The target is LptC, the periplasmic protein of the LPS export ABC transporter.

Target sequence: MDTKVLYVTAIAIAAISGGYYYYSGKGNKLEVDSARSMTYSAEKINLTQTDDNGHLAVRAQVDRLEQDMQKQTSKLTNLNASMYKDGAVDATFYAKVANGYDDNERIVLSGDVLAVKLMQQGKMQFQTTELTGYPKTREIETNKQVIVQSPQAEFVSQGLKANLNNGQYEFFNIRGKYEPKS

Starting minibinder sequence: SNNTLIMYIDKDGNMIFDVEAEDGEMIMFKYRGKPVVAAGAKDDDGEVVTSYRYATAEDIAAE

Predicted complex (target, then binder):
Amino acid sequence: MDTKVLYVTAIAIAAISGGYYYYSGKGNKLEVDSARSMTYSAEKINLTQTDDNGHLAVRAQVDRLEQDMQKQTSKLTNLNASMYKDGAVDATFYAKVANGYDDNERIVLSGDVLAVKLMQQGKMQFQTTELTGYPKTREIETNKQVIVQSPQAEFVSQGLKANLNNGQYEFFNIRGKYEPKS
Amino acid sequence: SNNTLIMYIDKDGNMIFDVEAEDGEMIMFKYRGKPVVAAGAKDDDGEVVTSYRYATAEDIAAE
């Protein structure tokens, strides 16, 4: 399976969601608040996730976590994630904010969203202001501008939709002019 | 514009691009460090087909 560029987003959402619930459910007596409000916060979080074979799959660093168990929402601030393949970093991504909705069935990355895929010929980079992911269906989308920089091509689109199950990425309304005038 | 770029990553990690331009549309983008134009035009059967060429100085100046 080699659907890795946008796979990074889906895996990081899933990894953070899993670690987020595990951490919130086990940890602190922030559940002292559960009788009135089921909200939690934590800072300077480091997450590690392994795959089904016990190999390192994801590392993530988050400056701040806020979770509301009653509303089934979460917010991560300054998310930095690294994806591993065969013991080496395969992709990284950053978002200023990541919001989870509906018990993390929908995750919205926002702010300065940056995804980088490391490839044999160099790196492929995606930049946007907002990106929505659906961990269960392994789909991602945005209607915002996407700037793509890679060894093979550079372009800008107004929107992206991808299915990580089949590795198909659709960029809408592309244009070749990368640099808008200031 | 209603153009679309479809990208696949093959089993070897190569990116494969297919640009679907509209009839009469020209889209300039950078390919392997050089500006390239993807142009949509109808073939003999009336189907819109995208072709590629290097951008000219005129193309670059127009954009």

Every structure and binding outcome here is computed, and none comes from measurement.

Compare the binder's E63→Q variant with the starting design, its parent: which is predicted to bind the target more tightly?

Prediction: Neither; they look equivalent. E63, in the loop that ends the binder, has no steady contact with the target, and the uncharged glutamine only grazes target Y178. The parent is kept.

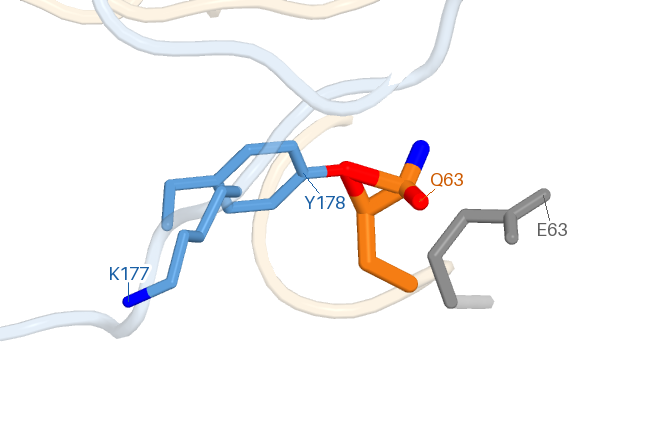
Binder E63→Q, with the old side chain in gray, the new one in orange, and target K177 and Y178 in blue. The close-ups each come from a single predicted structure, whose polar contacts are dashed; the text goes by what most predictions agree on, which may be fewer bonds.

What effect is F17→V expected to have on the binder's affinity for the target?

Prediction: No discernible effect. In the binder's second strand, F17 rests against target Q152, A153 and F155, whereas the smaller valine just reaches A153. New contacts from binder T4 to target E170 and from binder M28 to target Y178 may offset the loss. The parent stays.

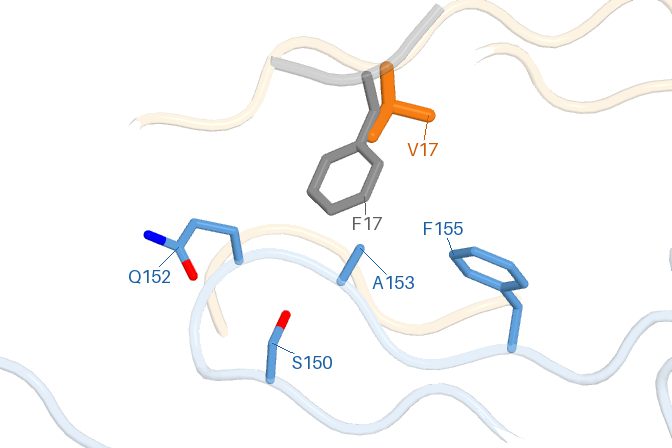
Binder F17→V beside target S150, Q152, A153 and F155.

If the binder carried F29→N, would its modelled binding get stronger?

Prediction: No, it would weaken instead. F29, in the third strand, lightly touches target E154, F155 and G176, and the variant cannot be placed reliably on the target. Such faint contacts explain little, though replacing an aromatic ring with a small polar group may unsettle the binder's own fold. The substitution is dropped.

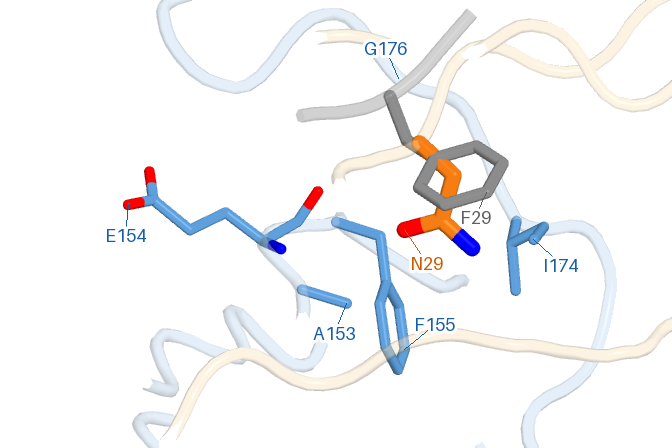
Binder F29→N, laid onto the parent's pose, with target A153, E154, F155, I174 and G176.

Which is predicted to bind more tightly, the N3→W/I6→E variant or the parent?

Prediction: The parent does, and it is kept. Binder N3, in the opening loop, hydrogen-bonds to the backbone of target N173 and I174, while I6 in the first strand lies against target Q168. The variant has no dependable bound arrangement. Either the bulky tryptophan or the new charge could be responsible.

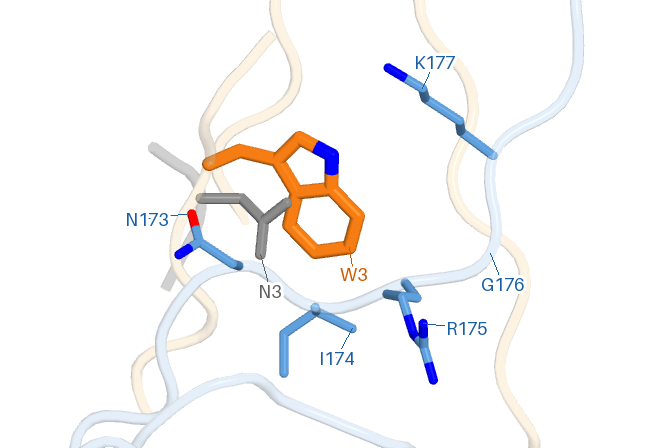
Binder N3→W near target N173, I174, R175, G176 and K177.

How does M28→I affect the binder's computed affinity?

Prediction: Affinity increases. Both residues make a backbone hydrogen bond from the third strand to target G176, but isoleucine also sits against target Y178. Its branched side chain suits a strand and offers a compact nonpolar surface to the ring, which may outweigh the lost contact between binder F17 and target F155. This variant becomes the parent.

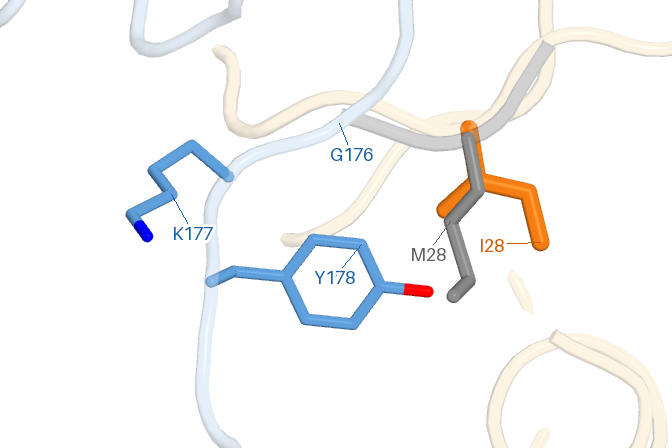
Binder M28→I with target G176, K177 and Y178.

Would I27→Y in the binder be expected to strengthen binding?

Prediction: No, it would weaken greatly. I27, in the third strand, makes a nonpolar contact with target I174. With tyrosine there, no convincing complex emerges, suggesting that a large ring with a polar tip fits this space poorly. The binder keeps I27.

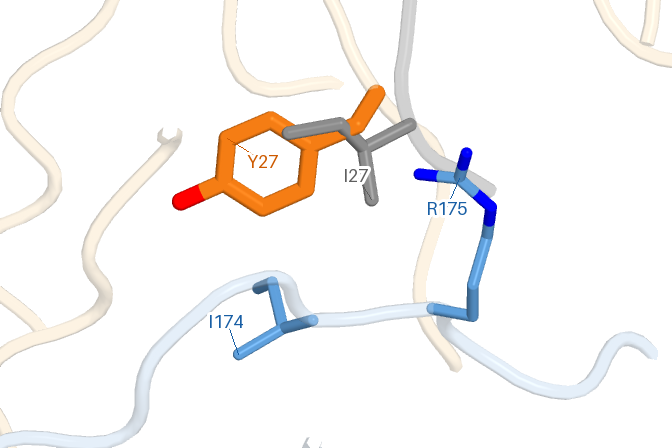
Binder I27→Y next to target I174 and R175.

Compare the L5→N/I60→W variant with the parent: which has the tighter predicted binding?

Prediction: The parent, by a wide margin. Binder L5, in the first strand, nestles against target F155, F171 and I174 and shares a backbone hydrogen bond with F171. Binder I60, in the helix, meets target Y178. The variant's placement is uncertain. Asparagine is a poor chemical match for a hydrophobic patch, but tryptophan's bulk could also contribute. Neither is retained.

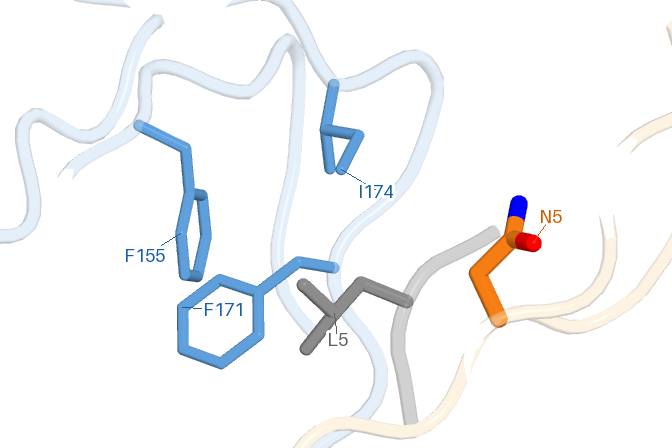
Binder L5→N, superimposed on the parent's pose, with target F155, F171 and I174.

What does I9→P do to the binder's predicted affinity?

Prediction: Affinity increases. I9, at the end of the first strand, only brushes target M1, M124, G167 and Y169. Proline settles against target G167, while binder M15 loses contact with target Q152. Proline often disrupts strands, but at a strand's end its rigid ring may steady the backbone. The substitution is carried forward.

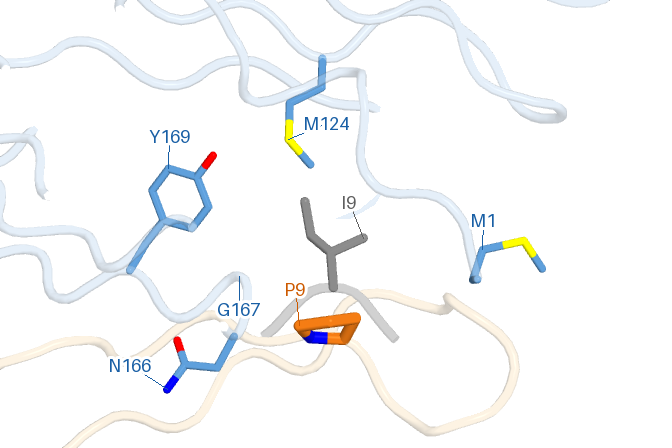
Binder I9→P among target M1, M124, N166, G167 and Y169.

If the binder carried M7→R/E63→Q, would its computed binding get stronger?

Prediction: No, it would be far weaker. Binder M7, in the first strand, lies against target M124, Y169 and F171 and pairs with the backbone of Y169. In this parent, binder E63 touches and hydrogen-bonds to target Y178. The variant finds no reliable position. A charge on the hydrophobic patch is the likelier cause, since E63→Q alone was neutral, albeit in an earlier parent. Both are discarded.

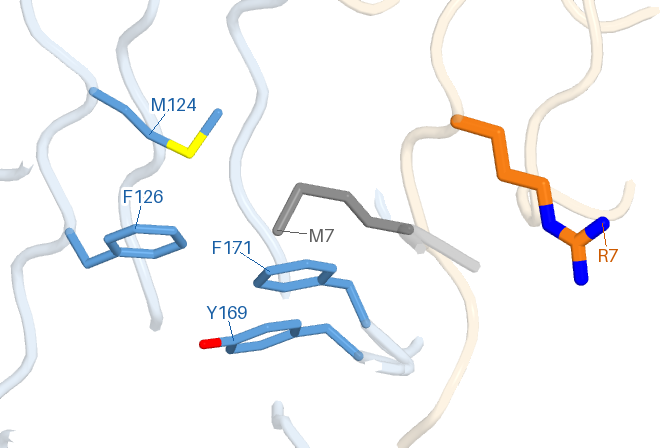
Binder M7→R, laid onto the parent's pose, with target M124, F126, Y169 and F171.

Between the N3→H/E63→I variant and the parent, which is expected to hold the target more tightly?

Prediction: The parent, by far, so it stays. Its N3 hydrogen-bonds to target N173 and I174, and its E63 to target Y178, while the variant's contacts are too uncertain to read. Replacing N3 again accompanies a loss, which hints that its small amide matters, although neither pair isolates it.

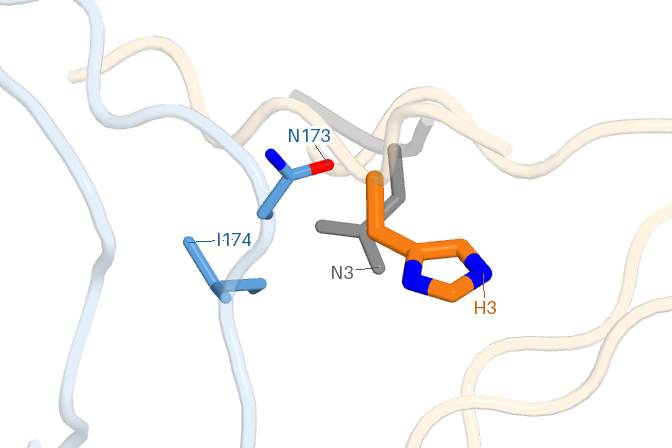
Binder N3→H beside target N173 and I174.

How is L5→K/E63→W predicted to affect the binder's affinity?

Prediction: Affinity falls sharply. Binder L5 occupies the patch of target F155, F171 and I174, and E63 contacts target Y178. The variant yields no trustworthy complex. Burying lysine's charge would be costly, in keeping with the earlier asparagine result, but tryptophan's share is unknown. The parent is unchanged.

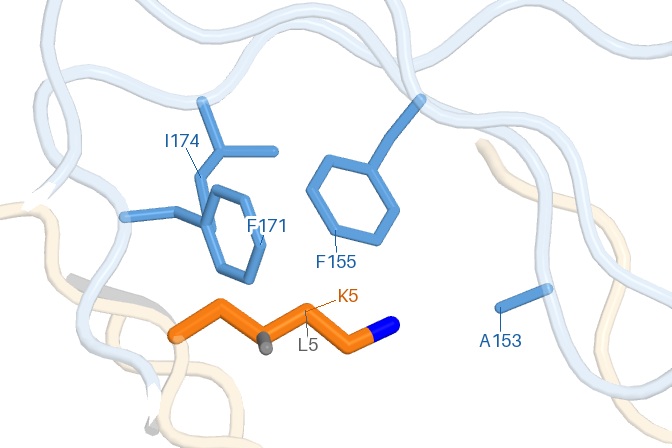
Binder L5→K with target A153, F155, F171 and I174.

Would a binder with S1→E/T4→N be modelled as binding more strongly?

Prediction: No, binding would weaken. The backbone of binder S1, in the opening loop, hydrogen-bonds to target N173, whereas glutamate makes no lasting contact. In the first strand, N4 keeps threonine's contact with target F172 and adds a hydrogen bond to the backbone of target N173.

Nearby, binder N2 loses its bond to target N173, and binder N3 stops packing there and trades its bond to target I174 for one between backbones. This rearrangement may outweigh new contacts from binder I6 to target E170 and binder I60 to target Y178. The pair is dropped.

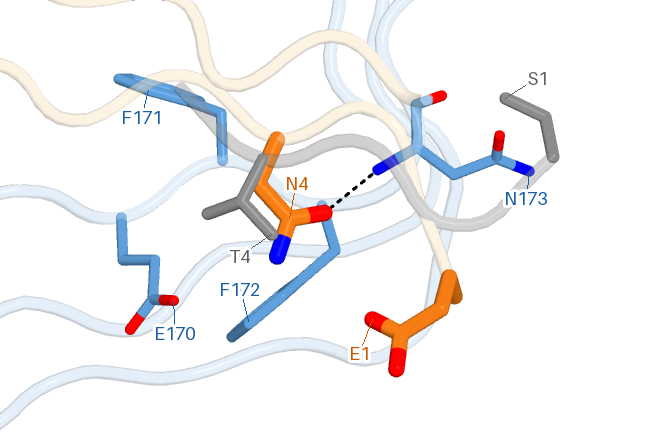
Binder S1→E/T4→N with target E170, F171, F172 and N173.

Compare the T4→R/Y31→F variant with the parent: which is predicted to bind more tightly?

Prediction: The variant, which becomes the parent. Binder R4 still rests on target F172 and adds a salt bridge to target E170. In the third strand, F31 meets target Q152 as tyrosine did. Binder N3 gains a hydrogen bond to target N173 as binder N2 loses one, and binder P35 reaches target Y178. Pairing opposite charges could help, but neither substitution can be credited alone.

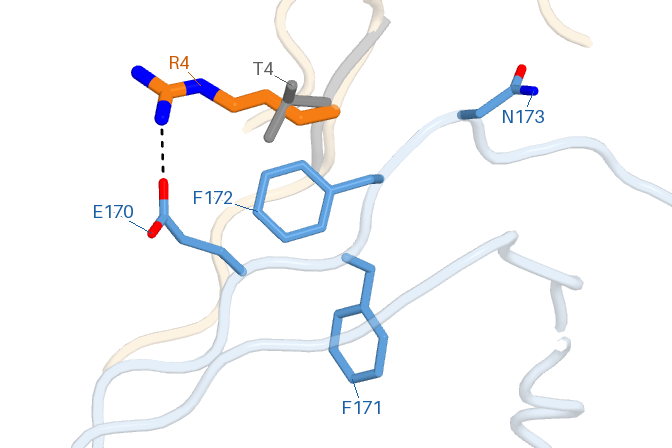
Binder T4→R near target E170, F171, F172 and N173.

What is the expected effect of F17→V/F31→L on the binder's affinity?

Prediction: Affinity increases. Binder F17 lies against target M124, Q152 and A153, and F31 against Q152, while both smaller replacements merely skim Q152 and A153. Elsewhere, binder N14 gains a hydrogen bond to target Q121, and binder M15 and F29 gain contacts with target Y169 and A153, respectively. Removing bulk may let these neighbors settle closer. F17→V alone was neutral in the starting design, so the gain could reflect F31→L, the combination or the changed parent. Both are carried forward.

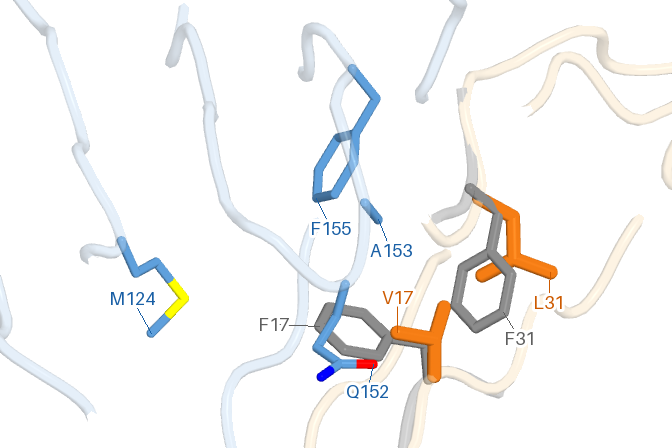
Binder F17→V/F31→L with target M124, Q152, A153 and F155.

If the binder carried L5→F/K30→H, would its predicted binding get stronger?

Prediction: No, it would weaken instead. Binder F5 keeps leucine's contacts and adds target A153. In the third strand, H30 preserves the backbone hydrogen bond to target E154, but rests on target Y178 where lysine lay along E154. Binder F29 gains contact with target F155, and binder M7 loses target F171. Crowding by the ring, or loss of a positive charge near E154, might explain the decline. The parent stands.

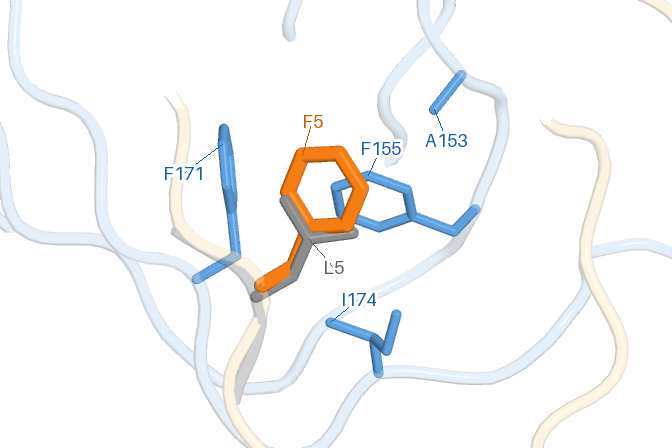
Binder L5→F among target A153, F155, F171 and I174.

Which has the tighter computed binding, the current parent or its E63→Q variant?

Prediction: Neither; they look alike. Here binder E63 only grazes target Y178 and E179. Glutamine lies against both and hydrogen-bonds to the backbone of E179, yet these contacts bring no clear benefit, perhaps because a chain end is mobile. The binder keeps E63.

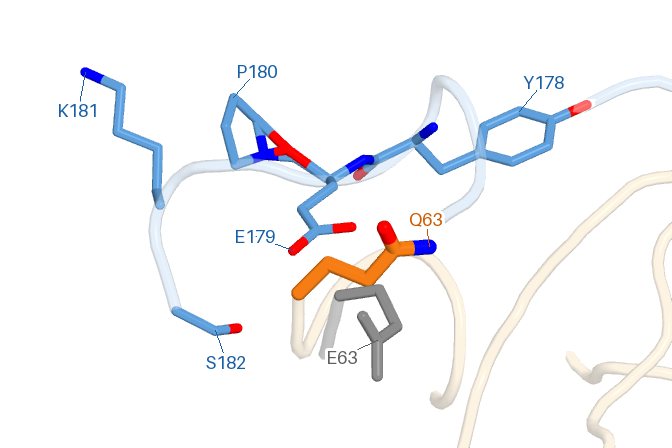
Binder E63→Q beside target Y178, E179, P180, K181 and S182.

How does R4→L change the binder's modelled affinity?

Prediction: There is no discernible change. Leucine touches target E170 and F172, as arginine does, but cannot form the salt bridge to E170. That bridge therefore seems dispensable, or leucine's nonpolar packing makes up for it. R4 is retained.

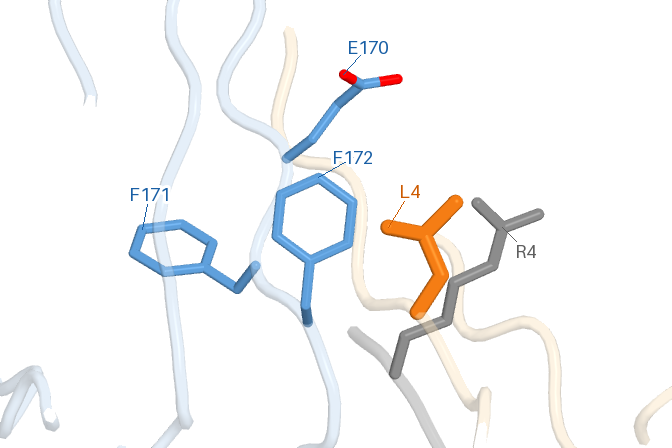
Binder R4→L with target E170, F171 and F172.

The best design overall carries T4→R/I9→P/F17→V/M28→I/Y31→L relative to the start. It is predicted to bind far better, and its interface is modelled with confidence.

Final sequence: SNNRLIMYPDKDGNMIVDVEAEDGEMIIFKLRGKPVVAAGAKDDDGEVVTSYRYATAEDIAAE

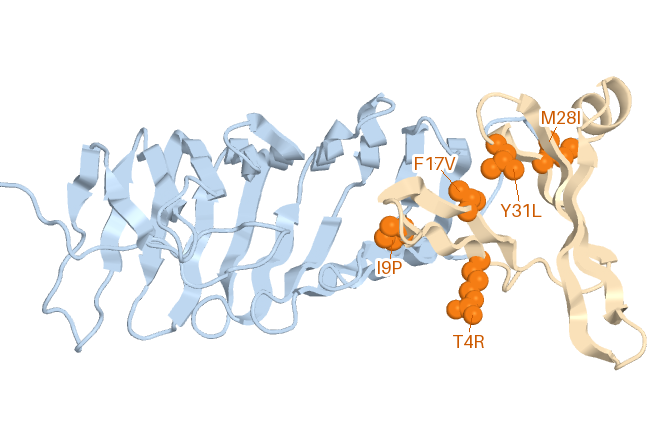
The whole final complex, with the target in pale blue, the binder in pale orange and side chains that differ from the start as orange spheres.

The predictions favor a binder that pairs its backbone with the target along two stretches. Binder N3, L5 and M7 bond to target N173, F171 and Y169, while binder I28, K30 and R32 bond to target G176, E154 and Q152. Nonpolar side chains complete the fit: leucine at binder position 5, methionine at 7 and isoleucine at 27 cover target M124, F155, Y169, F171 and I174, and isoleucines at 28 and 60 meet target Y178.

Around this core, the favored binder has asparagine at 3, proline at 9, phenylalanine at 29, lysine at 30, and the smaller valine and leucine together at 17 and 31. Arginine and leucine serve about equally at 4, as do glutamate and glutamine at 63. The predictions argue against tyrosine at 27 and asparagine at 29. With less certainty, because the evidence comes from paired substitutions, they also discourage polar, charged or aromatic residues at 5, arginine at 7, rings at 3, and glutamate at 1 combined with asparagine at 4.